# Mutating a minibinder against XerD

The target is the core-binding domain of the tyrosine recombinase XerD from Rhizobium meliloti.

Target sequence: DMSAAYVEAFLEMMSAERGAAANTLQSYERDLEDARSFLRSRGTGLTDASADDLRSYLSHLAGQGFKASSQARRLSALRQFYKFLY

Starting binder: SPEEIVKELTKDFIEKVKKAKDVEELKSLVKDYVKEVKPYPIRLFRILEAFEEILEKFGEDADEVIDLFFKLLD

The two are predicted to dock like this:
């Protein structure tokens, strides 16, 4: 599973090329690791995730009682990560 | 190109979501959007772009709309 290496590369890109502040990078790292951990419990990697896997992750967040703003922030981190991989 | 078509459709959808006044309008926009993009391969980050805007605009009301989105993608 190469997901950890890709997350590190993404965070370096966000820091160097986008000028992301330390707190923002820490939030991205935390959000991506949470998603990675959830997906690994389902037998898939962050880089191999499907739309159905993301549906499951959203259902998981809703079931945990996360507010929509927290869900949106987490999806934003995933969106930027997947765009980086594209 | 298919990718540019999906990009423009997603861009147009996001602008309409920003202007939507209620959940019923949003559901209509989602149905139209999915119908238009379904014939094309759609990248994960495009799906996430749509969901992010829906969540940001409509908060807790967004969950049923996102469920509709996934149901229509099947």
């Amino acid at each position: 599973d190469m997901s950890a290496a890709y997350v590190e590369a993404f965070l370096e890109m966000m820091s160097a090329e986008r000028g992301a502040a330390a707190n923002t990078l820490q939030s991205y790292e935390r959000d991506l690791e949470d998603a990675r951990s959830f997906l690994r419990s389902r037998g898939t990697g962050l880089t191999d995730a499907s739309a159905d896997d993301l549906r499951s992750y959203l259902s998981h967040l809703a079931g945990q009682g996360f507010k929509a703003s927290s869900q949106a922030r987490r999806l934003s981190a995933l969106r930027q990560f997947y765009k980086f991989l594209y | 190109s298919p990718e540019e078509i999906v990009k423009e459709l997603t861009k147009d959808f996001i602008e309409k979501v920003k202007k939507a006044k209620d959940v019923e309008e949003l559901k209509s926009l989602v149905k139209d959007y999915v119908k238009e993009v379904k014939p094309y391969p759609i990248r994960l980050f495009r799906i996430l772009e749509a969901f992010e805007e829906i969540l940001e605009k409509f908060g807790e009301d967004a969950d049923e709309v996102i469920d509709l989105f996934f149901k229509l993608l099947d």

All structures and outcomes here are computed predictions, not measurements, and real binding may differ.

## D67L and F70I

Problem: The starting binder is the first template, the design a mutant is built on and compared with. In its helix 4, D67 grazes target R55, and F70 rests against target L54, R55 and L58. Is D67L with F70I a gain or a loss for binding?

Solution: A predicted loss. The mutant cannot be placed reliably on the target. Isoleucine may cover the target leucines less well than a ring does, but either mutation could be responsible.

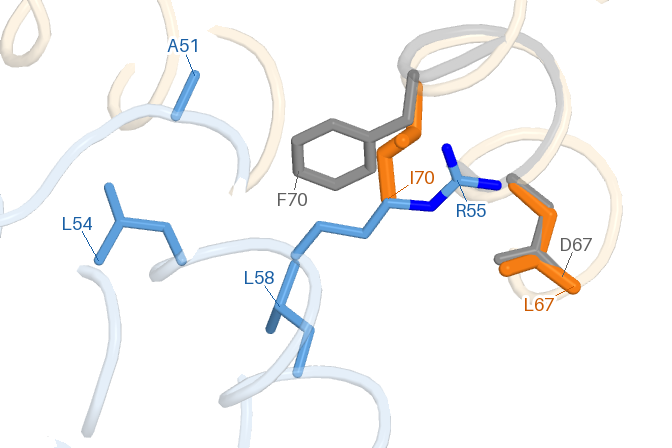
F70I and D67L overlaid on the template's pose, with old side chains gray, new ones orange and target A51, L54, R55 and L58 blue. The close-ups each come from a single predicted structure, whose polar contacts are dashed; the description keeps to bonds found in a majority of the models.

## D63N

Problem: Binder D63, in helix 4, just reaches target Q71. Explain what D63N does to binding.

Solution: It enhances predicted binding, and this mutant becomes the template. N63 brushes target A62 and Q71, while binder L55 loses target L75. Removing a negative charge may help, but the contacts do not explain the gain.

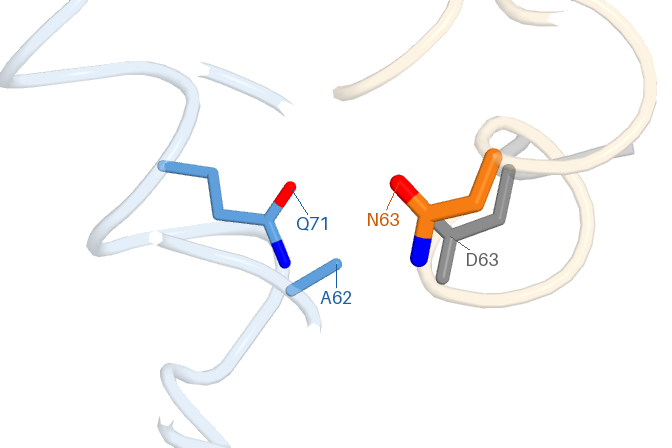
D63N beside target A62 and Q71.

## L44S and D67P

Problem: Binder L44, in helix 3, lies against target A49, A51 and Y82, while binder D67 grazes target R55 and S59. Should L44S with D67P be avoided?

Solution: Yes, predicted binding drops. S44 only skims target L54, P67 makes no lasting contact, and binder L48 loses target L54 and L75. Serine may be too short, or proline may disturb helix 4.

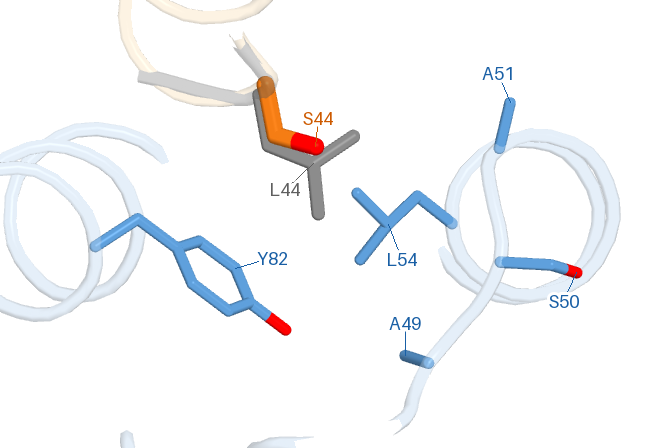
L44S among target A49, A51, L54 and Y82.

## F45E

Problem: Binder F45, in helix 3, contacts target R79, Y82, K83 and Y86. Is F45E a gain or a loss, in your view?

Solution: Seemingly neither; the prediction is a wash. E45 keeps target R79 and K83 but gives up the tyrosines. Attraction to those positive side chains may offset the lost aromatic packing.

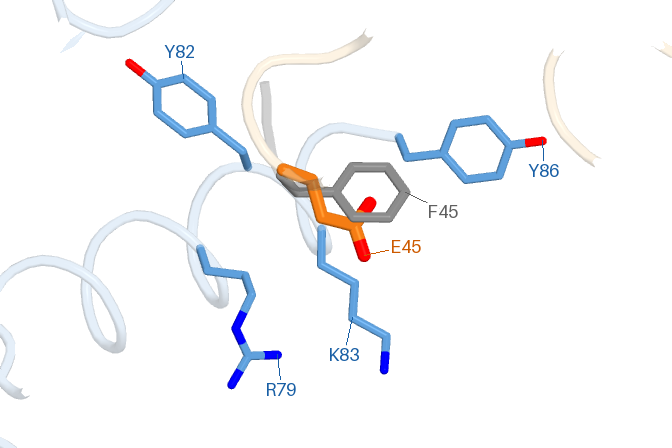
F45E with target R79, Y82, K83 and Y86.

## L44M and D74R

Problem: Binder L44 contacts target A49, A51 and Y82, and the binder's terminal D74 lightly touches target R55. Explain what L44M with D74R does to binding.

Solution: The pair leaves modelled binding about unchanged. M44 meets target S50, A51, L54 and Y82, and binder R74 forms a salt bridge with target D52. Methionine probably substitutes adequately for leucine, while a charge pair at a chain end may add little.

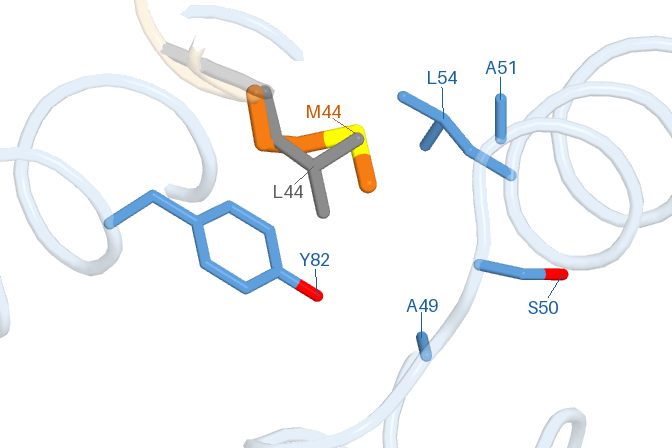
L44M near target S50, A51, L54 and Y82.

## F51L and F70Q

Problem: Binder F51, in helix 3, leans on target L58, and binder F70 covers target A51, L54, R55 and L58. Should F51L with F70Q be avoided?

Solution: Yes, the pair lowers predicted binding. L51 brushes target L58 and L75, and Q70 retains only target R55. Lost hydrophobic cover at position 70 is a plausible cause, though this mutant alone cannot separate the mutations.

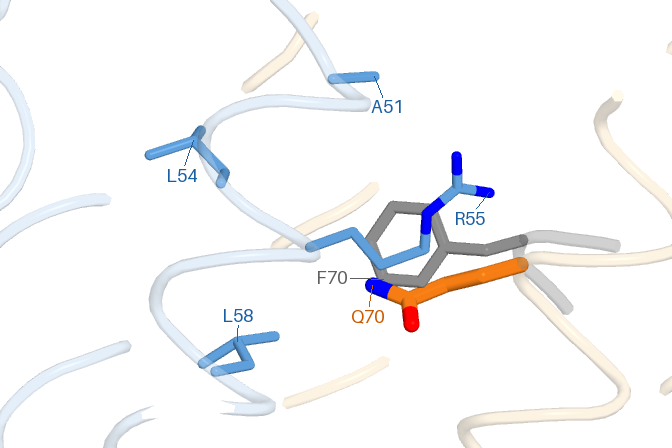
F70Q facing target A51, L54, R55 and L58.

## R43W

Problem: Binder R43, in the loop before helix 3, rests on target Y86. Would you call R43W a gain or a loss?

Solution: Neither, as computed binding is about the same. W43 also rests on target Y86, suggesting that this contact needs no positive charge and profits little from a large ring.

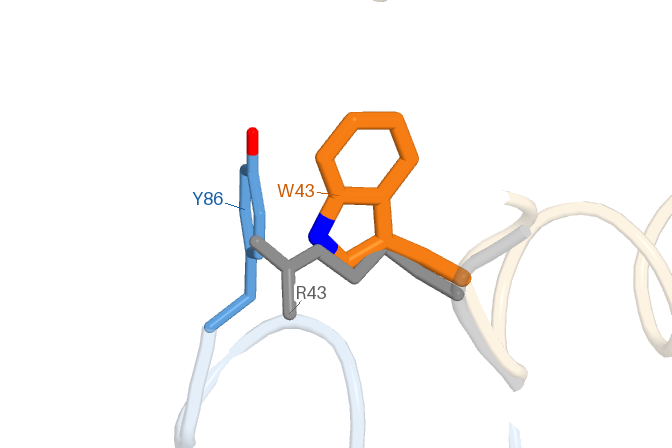
R43W next to target Y86.

## F70D

Problem: Binder F70 spans target A51, L54, R55 and L58. Explain what F70D does to binding.

Solution: It severely impairs predicted binding, and no dependable bound arrangement emerges. Although target R55 is positive, the surrounding patch is largely hydrophobic, so a short, charged aspartate probably sacrifices packing and is costly to bury.

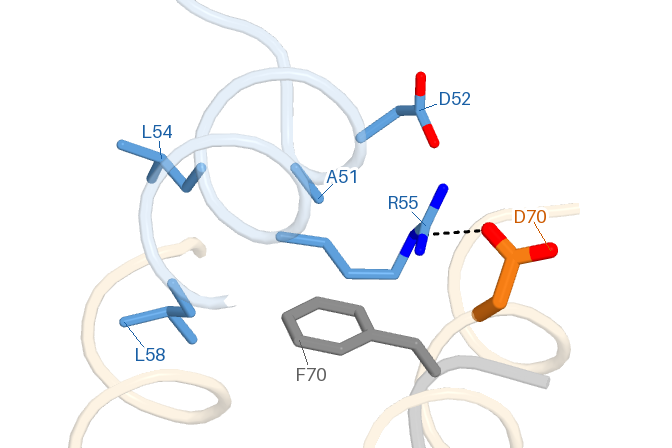
F70D with target A51, D52, L54, R55 and L58.

## L48R

Problem: Binder L48, in helix 3, nestles among target L54, L75, L78, R79 and Y82. Should L48R be avoided?

Solution: Yes, expected binding drops sharply, and the binder's placement becomes uncertain. Arginine would likely force a long, charged side chain among leucines and beside the like charge of target R79.

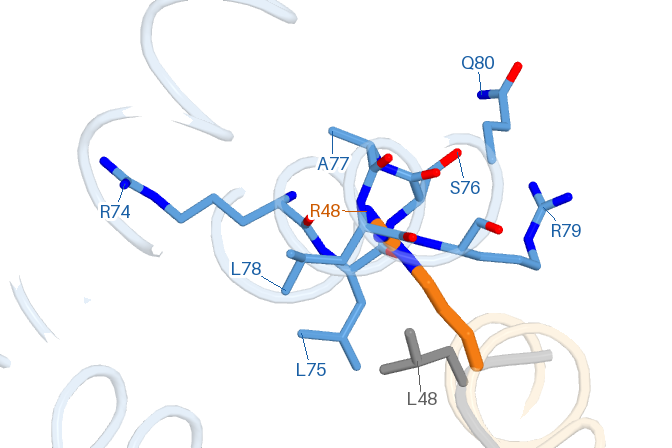
L48R overlaid on the template's pose, near target L75, L78 and R79.

## I47F and F70Y

Problem: Binder I47, in helix 3, skims target A51 and L54. Binder F70 contacts both, along with target R55 and L58. Is I47F with F70Y a gain or a loss?

Solution: A large predicted loss, with no trustworthy model of the complex. Both mutations add bulk over the same patch, so crowding or a buried tyrosine hydroxyl could be responsible.

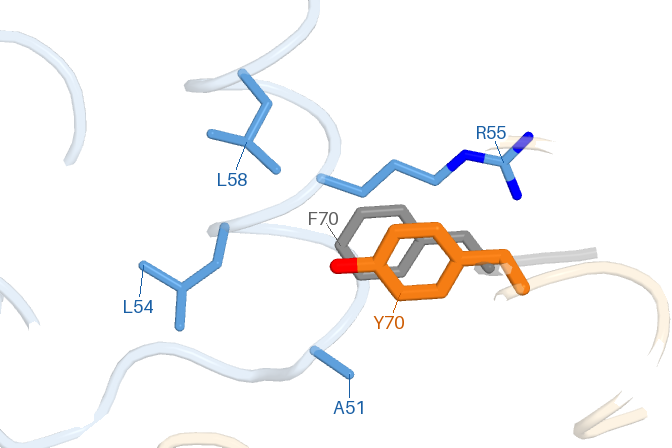
F70Y beside target A51, L54, R55 and L58.

## R43H and F45E

Problem: Binder R43 touches target Y86, and binder F45 touches target R79, Y82, K83 and Y86. Explain what R43H with F45E does to binding.

Solution: Predicted binding stays much the same. H43 lies against target Y86 and hydrogen bonds to it, while E45 keeps target R79 and K83. Both positions appear tolerant, and an added hydrogen bond need not bring a net gain.

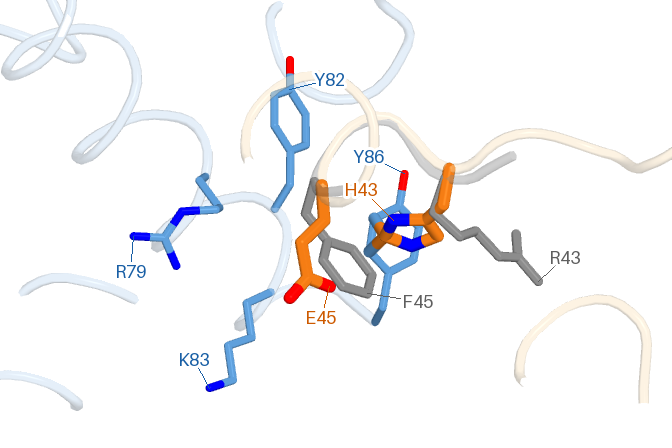
F45E and R43H with target R79, Y82, K83 and Y86.

## L55S

Problem: Binder L55, in helix 3, sits against target A68, Q71 and A72. Should L55S be avoided?

Solution: Yes, modelled binding drops. S55 keeps only target A72, although binder N63 gains a hydrogen bond to target Q71. The small target alanines probably need a longer, nonpolar partner to reach and cover them.

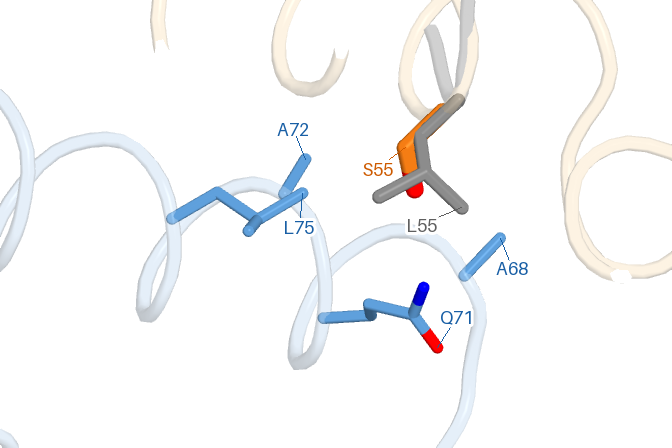
L55S opposite target A68, Q71, A72 and L75.

## F51L

Problem: Binder F51 presses against target L58. In your view, is F51L alone a gain or a loss?

Solution: A large predicted gain, and the template now carries D63N and F51L. L51 only brushes target L58 and L75, while binder L44 picks up target L54. A smaller hydrophobic residue may let the helices settle better, though the contacts hardly account for so large an effect. The result points to F70Q as the liability in the earlier pairing.

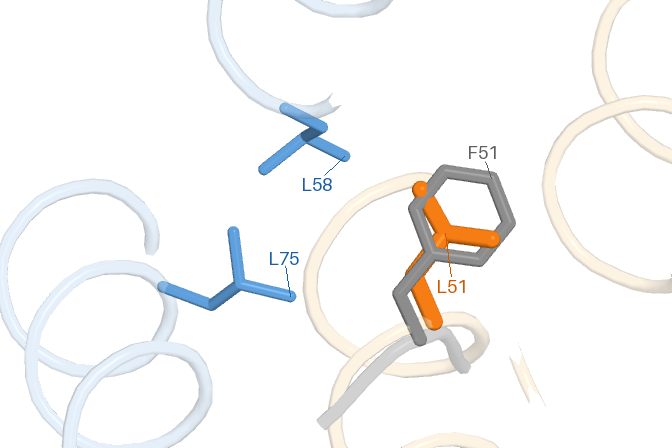
F51L near target L58 and L75.

## R43D and L55E

Problem: Binder R43 contacts target Y86, and binder L55 contacts target A68, Q71 and A72. Explain what R43D with L55E does to binding.

Solution: Together they greatly impair predicted binding, leaving no reliable docking position. Glutamate probably suits the alanine surface poorly, in keeping with L55S, but aspartate at position 43 may contribute too.

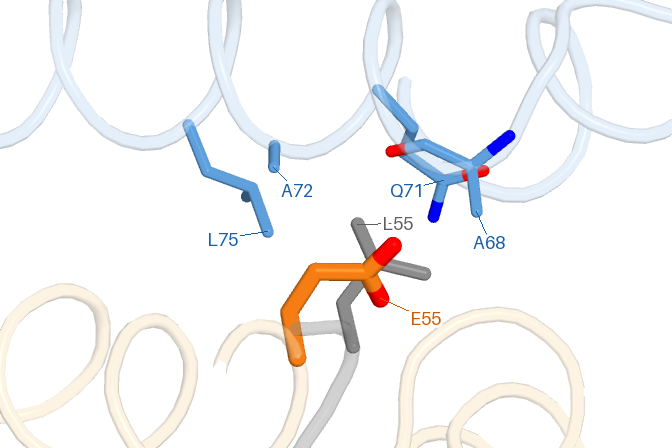
L55E with target A68, Q71, A72 and L75.

## L44N and G59P

Problem: Binder L44 now contacts target A49, A51, L54 and Y82, while binder G59, early in helix 4, grazes target A68. Should L44N with G59P be avoided?

Solution: No, the pair boosts predicted binding, and both join the template. N44 hydrogen bonds to the backbone of target A49 while keeping target L54 and Y82, and P59 stays in light contact with target A68. Binder E3 gains a hydrogen bond to target Y86, and binder L51 and E52 settle against target L75. Asparagine may anchor helix 3 and proline may stiffen the start of helix 4, but neither is tested alone.

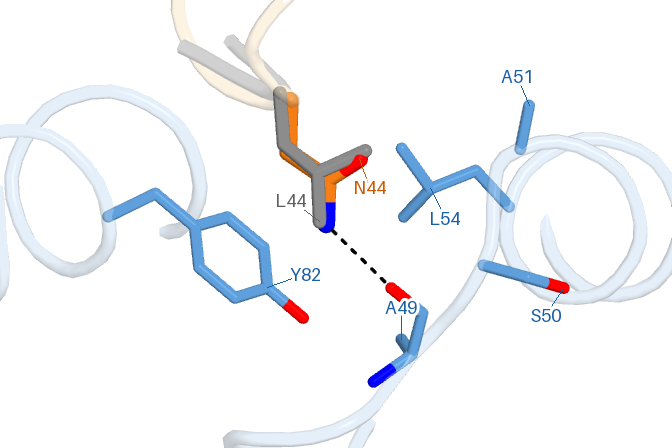
L44N among target A49, A51, L54 and Y82.

## L48F

Problem: Binder L48 is surrounded by target L54, L75, L78, R79 and Y82. Is L48F a gain or a loss?

Solution: A large loss in computed binding. F48 keeps target L78, R79 and Y82 but loses target L54 and L75. Binder R43 moves from target Y86 to T47, and the hydrogen bonds from binder E3 and N44 disappear. The ring seems too bulky for this pocket and probably displaces the binder.

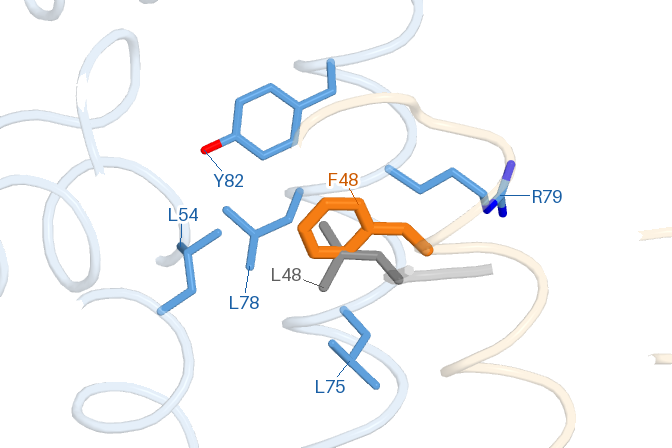
L48F among target L54, L75, L78, R79 and Y82.

## L51I

Problem: Binder L51 rests against target L75. Explain what L51I does to binding.

Solution: It leaves predicted binding essentially unchanged, so the template keeps leucine. I51 also meets target L75, suggesting that either branching pattern fits at this size.

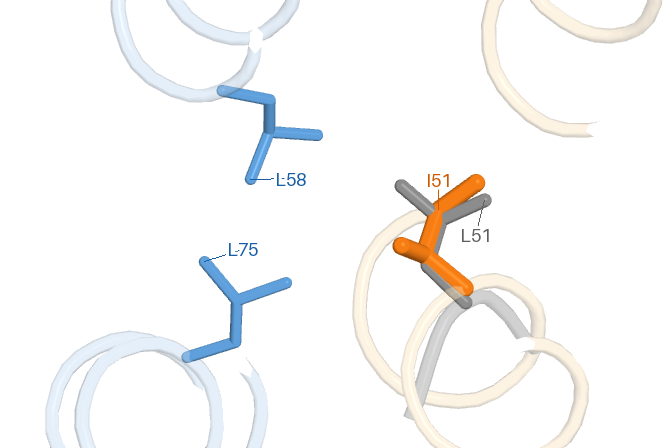
L51I beside target L58 and L75.

## What the target wants from a binder

The best design of the series carries L44N, F51L, G59P and D63N. Its interface is modelled with confidence, and its predicted binding is far better than that of the start.

Final binder: SPEEIVKELTKDFIEKVKKAKDVEELKSLVKDYVKEVKPYPIRNFRILEALEEILEKFPEDANEVIDLFFKLLD

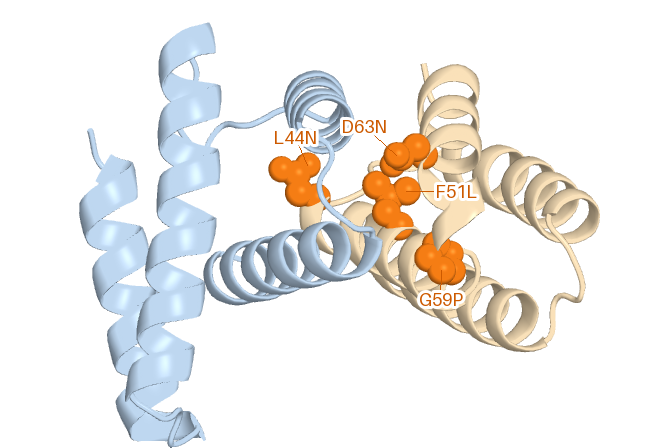
The final complex, with the target pale blue, the binder pale orange and side chains that differ from the start as orange spheres.

The predictions favor a closely fitted hydrophobic face on binder helices 3 and 4. They prefer leucine at position 48, in the pocket of target L54, L75, L78, R79 and Y82; phenylalanine at 70, over target L54, R55 and L58; and leucine at 55, against target A68, Q71 and A72. At binder position 51, leucine or isoleucine suits better than phenylalanine.

Around this core, the favored design has polar contacts: binder N44 with the backbone of target A49, binder E3 with target Y86, and a salt bridge from binder E52 to target R79, although E3 and E52 are never mutated. N44 is favored together with P59, and asparagine is preferred to aspartate at binder position 63. Binder position 43 accepts arginine, tryptophan or histidine, and 45 accepts phenylalanine or glutamate.

The predictions argue against arginine or an aromatic ring at binder position 48, polar or charged replacements at 70, and serine or, probably, glutamate at 55.